User: A tyrosine sits among leucines and tryptophans in a site on the ribosomal silencing factor RsfS from Saccharospirillaceae. What does a 63-residue minibinder need in order to fit there?

Target sequence: MSDKAQIKNAHNEALISNLIEALENIKATDIQVIDVRDKTTLMDTLVIASGTSTRHIAAVVNSVAEEMKEKGYVADHQEGQTGSDWVLLDFVDLVLHVMLPEARALYDLESLWSGMTPPSE

Starting binder: SEEEAEAEDVADEGEPNPEARMVRQFLRKWYRELRQNPGRRSQIRTLIRLARAWLRQLRAEAQ

Predicted structure:
Amino acid sequence: MSDKAQIKNAHNEALISNLIEALENIKATDIQVIDVRDKTTLMDTLVIASGTSTRHIAAVVNSVAEEMKEKGYVADHQEGQTGSDWVLLDFVDLVLHVMLPEARALYDLESLWSGMTPPSE
Amino acid sequence: SEEEAEAEDVADEGEPNPEARMVRQFLRKWYRELRQNPGRRSQIRTLIRLARAWLRQLRAEAQ
């Protein structure tokens, strides 16, 4: 493993660890972490978590963005408006999706990126 | 355009890589969702962008 890969792996581990802590602090559920480095160069890690309501999703997104900023990880941008059932925060090397369970099941990000099951026709 | 991207991505011809075939199936679903769910378009586009990058890489490696 090259020195560059080792430095990037350490950065990703810290980013993931801090993100999981922030998600747990605001009670996000069903946190899934997926390494996508062997599938794309656009990012390294996909993280998916659930909120219990659109209000909870808004709270999760705001709390995580602030806690991560305090730790030195400023989100590059956000997609999805306040009140949405699906919001994402882009930390460049890691993208966080916070979704209601119904939206999460519909788009099924986990099956594609983990390589488990193709969508039914 | 998104229609041109969809046609390029999901063409039915000669996809020998089973992983690429799987990615194409998800892309077909997500392009359909993009048309049917305007309130989620920005989020769906992020999925499509990631999957398109993956598909391009798989196709490049197959050459």
């Amino acid at each position: 493993m090259s020195d560059k890969a080792q430095i990037k792996n350490a950065h990703n581990e810290a980013l993931i660890s801090n993100l999981i802590e922030a998600l747990e602090n605001i009670k996000a559920t069903d946190i899934q972490v997926i390494d996508v480095r062997d599938k794309t160069t656009l990012m390294d890690t996909l993280v998916i978590a659930s909120g219990t309501s659109t209000r909870h999703i808004a709270a999760v997104v705001n709390s995580v963005a602030e806690e991560m900023k305090e730790k030195g990880y400023v989100a590059d941008h956000q997609e999805g408006q306040t009140g949405s059932d699906w919001v994402l925060l882009d930390f460049v090397d890691l993208v966080l999706h916070v979704m209601l369970p119904e939206a999460r099941a519909l788009y099924d990000l986990e099956s594609l990126w983990s390589g488990m099951t193709p969508p039914s026709e | 355009s998104e229609e041109e991207a969809e046609a390029e991505d999901v063409a039915d011809e000669g996809e020998p890589n089973p992983e690429a075939r799987m990615v194409r199936q998800f892309l077909r679903k997500w392009y359909r969702e993009l048309r049917q769910n305007p309130g989620r378009r920005s989020q769906i586009r992020t999925l499509i962008r990631l999957a398109r990058a993956w598909l391009r890489q798989l196709r490049a490696e197959a050459q």

Model: That tyrosine is the target's Tyr107. The binder's second helix lies along target Leu106 to Leu112, its third helix crosses target Trp86 and Trp113, and the loop between them reaches target Asp85. All the structures and binding effects here come from computation, not measurement.

User: The binder's loop residue Arg40 forms a salt bridge with target Asp85 and rests against Tyr107, hydrogen-bonding to it. Should I expect Arg40Trp to boost binding?

Model: No, expect a steep decline. The binder no longer has a reliably predicted position on the target. Tryptophan cannot pair with the aspartate's negative charge, which probably accounts for much of the loss.

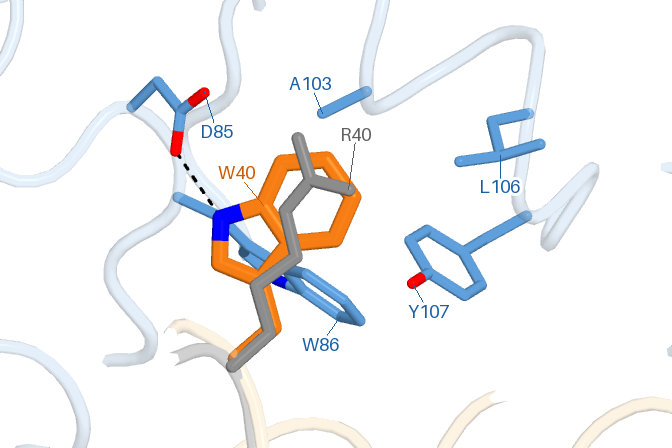
Arg40Trp is shown with the old side chain gray, the new one orange, and target residues including Asp85, Trp86 and Tyr107 blue. Throughout, dashed lines are the polar contacts of just the one model drawn; the text goes by what most predictions agree on, which may be fewer bonds.

User: Rank Arg40Glu, which replaces that same partner of Asp85, against the starting design. Which binds more strongly?

Model: The starting design, by a wide predicted margin. Again no trustworthy complex emerges. Glutamate may repel target Asp85, but the shared problem with both replacements is likely the missing arginine contacts.

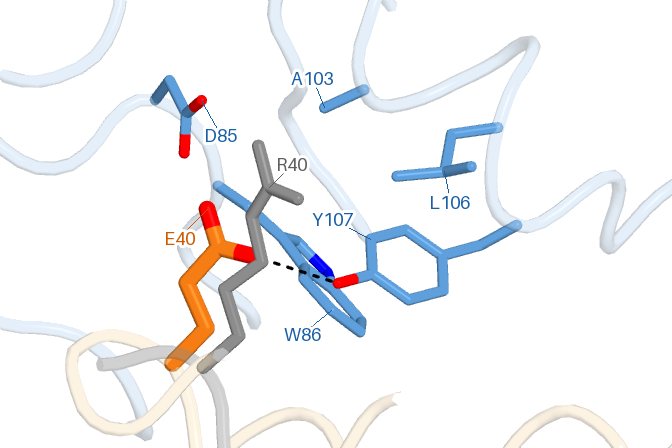
Arg40Glu appears beside target Asp85, Trp86 and Tyr107.

User: Phe26, in the binder's second helix, lies against target Asp108, Ser111, Leu112 and Pro118. Does Phe26Asn reduce affinity?

Model: Yes, predicted affinity decreases. Asn26 keeps only Leu112, and contacts elsewhere shift around target Leu42 and Leu112. A small polar amide presumably cannot cover the surface that the ring does.

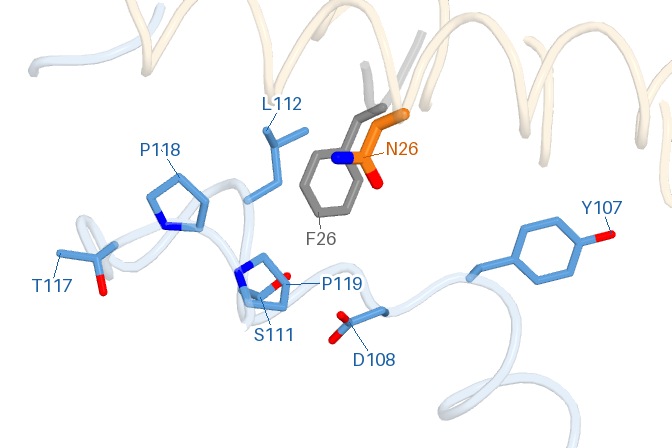
Phe26Asn is drawn with target Asp108, Ser111, Leu112 and Pro118.

User: Phe26Ile puts a different hydrophobic group on that patch. Is it a stronger or a weaker binder than the best design so far?

Model: A weaker one, by prediction. Ile26 also reaches only target Leu112, and new contacts elsewhere, including a hydrogen bond from binder Gln57 to the target's Asp38 backbone, do not compensate. Both changes suggest that the ring's breadth matters beyond its hydrophobicity.

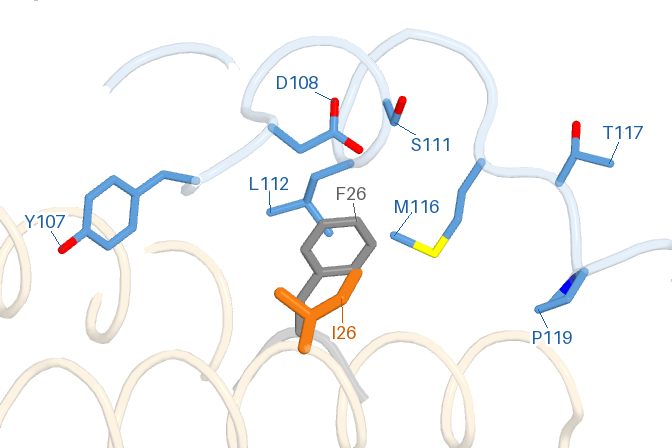
Phe26Ile is shown near target Asp108, Ser111 and Leu112.

User: Binder Lys29, in the second helix, hydrogen-bonds to the backbone of target Leu106, while Thr46, in the third, touches target Leu88. Would ordering Lys29Met + Thr46Ile give me a better binder?

Model: No, the prediction is a much worse binder, with no dependable placement. Methionine cannot donate lysine's hydrogen bond, and isoleucine removes a hydroxyl, but this step cannot separate their effects.

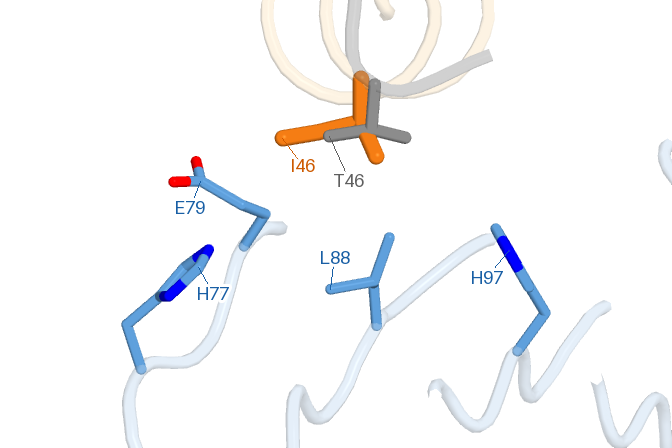
Thr46Ile is pictured with target His77, Glu79, Leu88 and His97.

User: Trp54, in the binder's third helix, leans on target Lys39, Leu112 and Trp113. Should I expect Trp54Gly to boost binding?

Model: No, expect essentially no change. Gly54 only grazes Lys39 and Trp113, while binder Val23 picks up target Leu112 and binder Leu50 picks up target Thr40. Those gains may compensate, or the tryptophan may contribute little overall. The change is not kept.

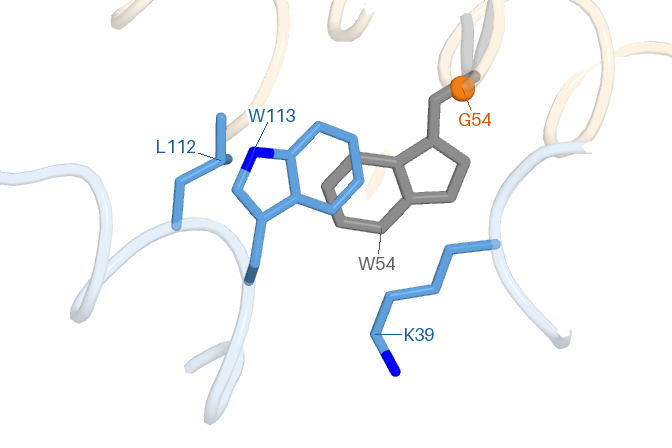
Trp54Gly appears with target Lys39, Leu112 and Trp113.

User: Gln43, in the same binder helix, lies against target Trp86 and hydrogen-bonds to its backbone and to Ser84. How does Gln43Val rank against the best design so far?

Model: The best design so far is predicted to bind more strongly. The variant's placement is too uncertain to read contacts from. Valine's side chain cannot form hydrogen bonds, a plausible reason for the decline.

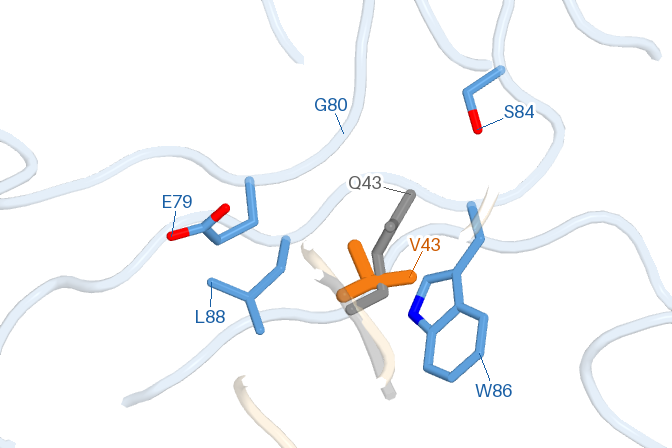
Gln43Val is drawn among target Glu79, Ser84 and Trp86.

User: A turn along, binder Leu47 nestles against target Trp86, Tyr107 and Leu109. Does Leu47Thr reduce affinity?

Model: No, computed affinity seems steady. Thr47 retains only Leu109, but binder Trp30 now touches that leucine too, and binder Val23 reaches target Leu112. These contacts may make up for the smaller side chain. With no gain, Leu47 stays.

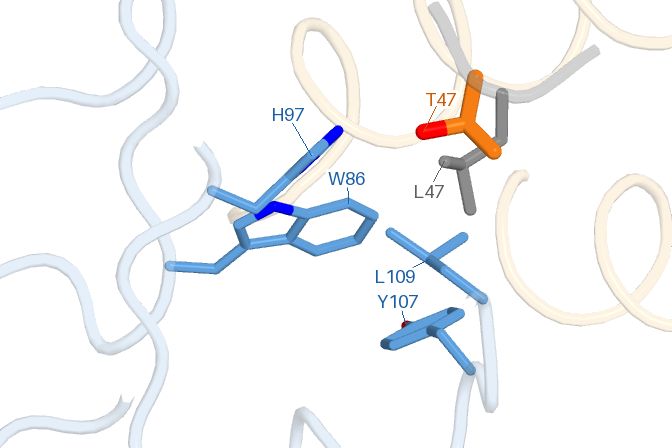
Leu47Thr is shown with target Trp86, Tyr107 and Leu109.

User: Gln43Asn shortens the binder side chain that bonds to target Ser84 and Trp86. Which describes it better, stronger or weaker?

Model: Weaker, in the prediction. Asn43 touches target Glu79 and Trp86 and bonds to the Gly80 and Trp86 backbones, but loses Ser84. Binder Arg40 also loses its hydrogen bond to target Tyr107. Together with valine, this suggests that the position needs both glutamine's amide and its reach.

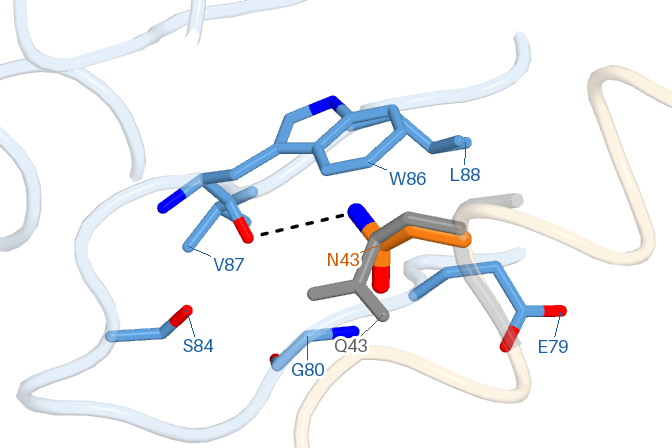
Gln43Asn appears alongside target Glu79, Gly80, Ser84 and Trp86.

User: Lys29Leu replaces the binder lysine that bonds to the target's Leu106 backbone. Would ordering it give me a better binder?

Model: No, a worse binder is expected. Leu29 merely brushes Leu106, and the lost hydrogen bond is the likely cost. That fits the earlier methionine variant, though it does not reveal what Thr46Ile contributes there.

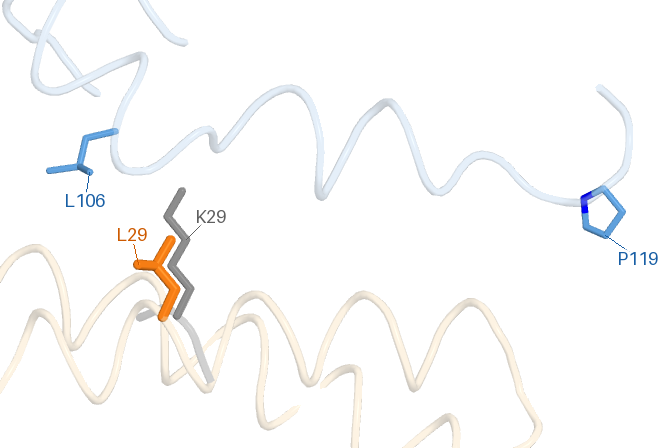
Lys29Leu is pictured near target Leu106 and Pro119.

User: Ala51, in the binder's third helix, has only glancing contact with target Trp113. Should I expect Ala51Ile to boost binding?

Model: No, expect a large decline, with no credible arrangement of the complex. There may be too little room for a branched side chain, so isoleucine could crowd the target or disturb the binder's own helices.

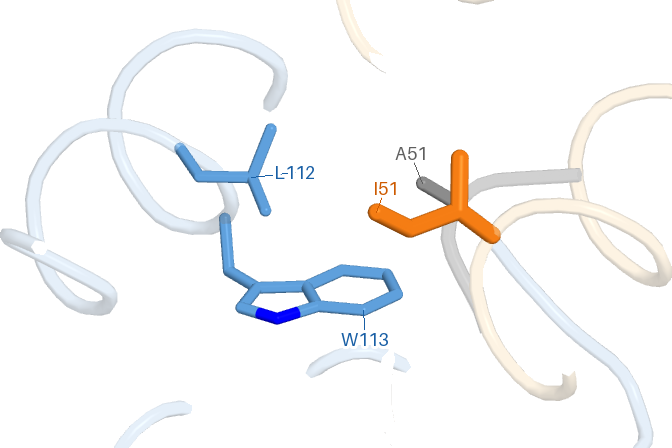
Ala51Ile is drawn next to target Leu112 and Trp113.

User: Asn37, in the binder's loop, just skims target Tyr107. Which binds more strongly, Asn37Glu or the best design so far?

Model: Neither; they look equivalent in the prediction. Glu37 also only skims the tyrosine, so the position is probably too peripheral for this change to matter. The starting design remains the best design so far.

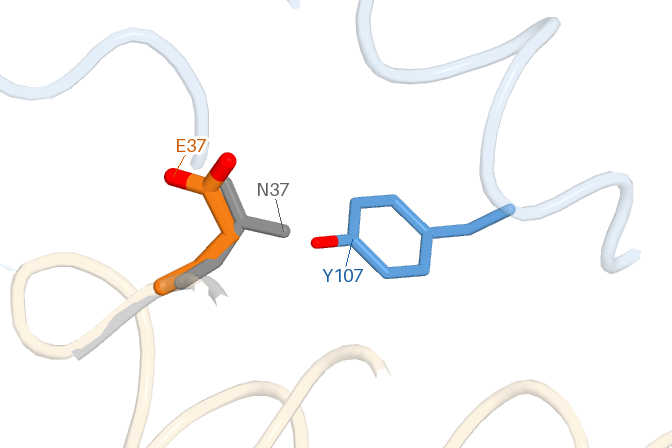
Asn37Glu is shown beside target Tyr107.

User: Trp30, in the binder's second helix, hydrogen-bonds to the target's Tyr107 backbone and rests on Leu112. Does Trp30Tyr reduce affinity?

Model: No, predicted affinity increases greatly. Tyr30 preserves both interactions and also settles against Tyr107, although binder Ala53 loses touch with target Leu42. The slimmer ring, with a hydroxyl at its tip, may allow a snug fit and a good hydrogen bond at once. Trp30Tyr is carried forward.

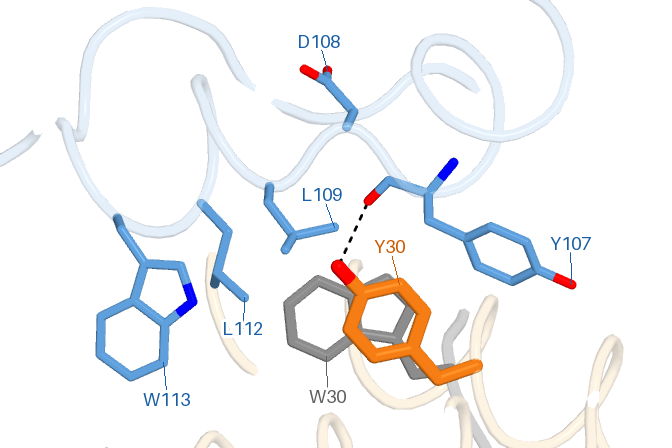
Trp30Tyr appears among target Tyr107, Leu109 and Leu112.

User: On that design, Trp54Tyr swaps the binder ring touching target Lys39, Leu112 and Trp113. Is the result a stronger binder or a weaker one?

Model: A stronger binder, as modelled. Tyr54 touches the same residues, while binder Val23 gains target Leu112 and binder Ala53 regains target Leu42. Since glycine is tolerated here in the starting design, tryptophan's bulk seems unnecessary, and a smaller ring may keep the contacts while letting the helices seat better. This change is kept too.

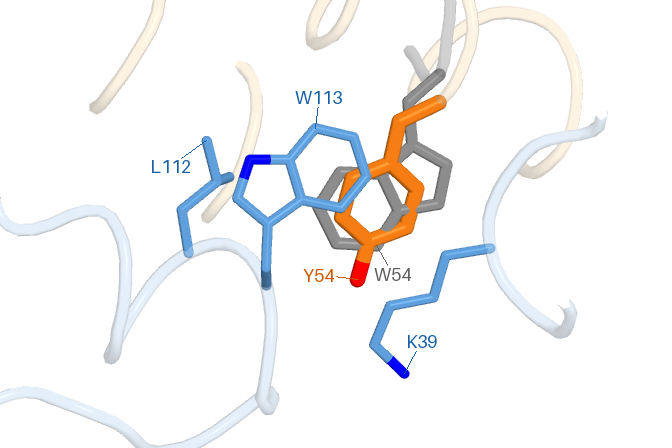
Trp54Tyr is drawn with target Lys39, Leu112 and Trp113.

User: Binder Ala5, in the first helix, makes no lasting target contact, while Leu50, in the third, meets target Leu42, Met43 and Trp113. Would ordering Ala5Gln + Leu50His give me a better binder than I have now?

Model: Yes, a better binder is predicted, and both changes are kept. Gln5 has no consistent contact either, and His50 holds Met43 and Trp113 but gives up Leu42. The contacts do not explain the gain, and neither change can be credited alone.

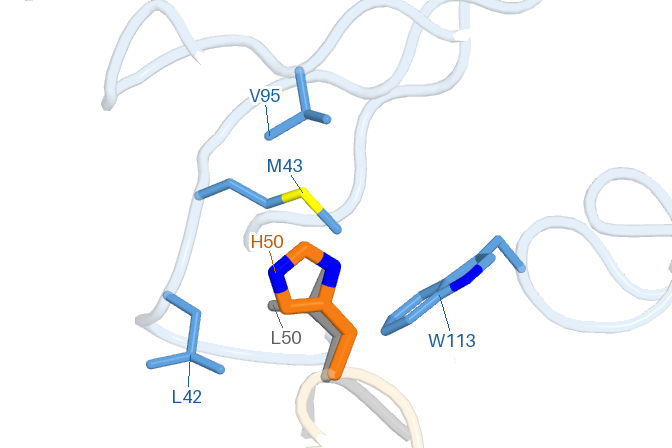
Leu50His is pictured with target Leu42, Met43, Val95 and Trp113.

User: Ser42, early in the binder's third helix, now touches and hydrogen-bonds to target Glu79. Should I expect Ser42Lys to boost binding?

Model: No, expect about the same binding. Despite its opposite charge, Lys42 hardly meets Glu79. Binder Thr46 hydrogen-bonds to that glutamate instead, perhaps offsetting the loss, while binder Gln43 slips off target Gly80. Ser42 stays.

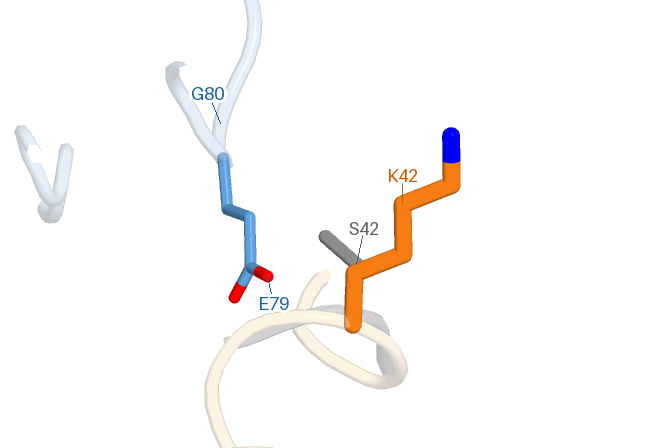
Ser42Lys is shown near target Glu79 and Gly80.

User: Which design is best overall?

Model: The one carrying Ala5Gln + Trp30Tyr + Leu50His + Trp54Tyr. It is predicted to bind far better than the starting design, and its interface is modelled with confidence.

Final binder: SEEEQEAEDVADEGEPNPEARMVRQFLRKYYRELRQNPGRRSQIRTLIRHARAYLRQLRAEAQ

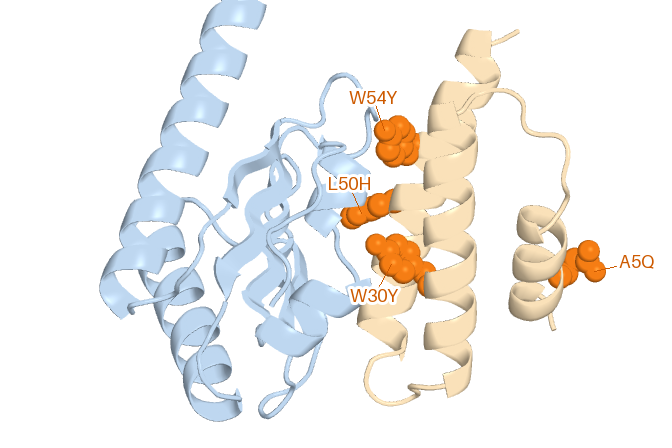
The whole final complex has the target in pale blue, the binder in pale orange, and the side chains that differ from the start as orange spheres.

User: So what does this target want from a binder?

Model: The predictions favor well-fitted aromatic rings along the target's stretch from Tyr107 to Trp113. That means phenylalanine at binder position 26, and tyrosine over tryptophan at 54 and especially at 30, where it both touches Tyr107 and bonds to its backbone.

They also favor long polar side chains on the binder: Arg40 for target Asp85 and Tyr107, Gln43 for target Ser84 and the Trp86 backbone, and Lys29 for the target's Leu106 backbone. Histidine at binder position 50 is supported only together with glutamine at 5, while positions 37, 42 and 47 tolerate the changes tried without benefiting.

On the binder, the predictions argue against removing the positive charge at 40, the ring at 26 or the hydrogen-bond donor at 29, against shortening the side chain at 43, and against adding branched bulk at 51.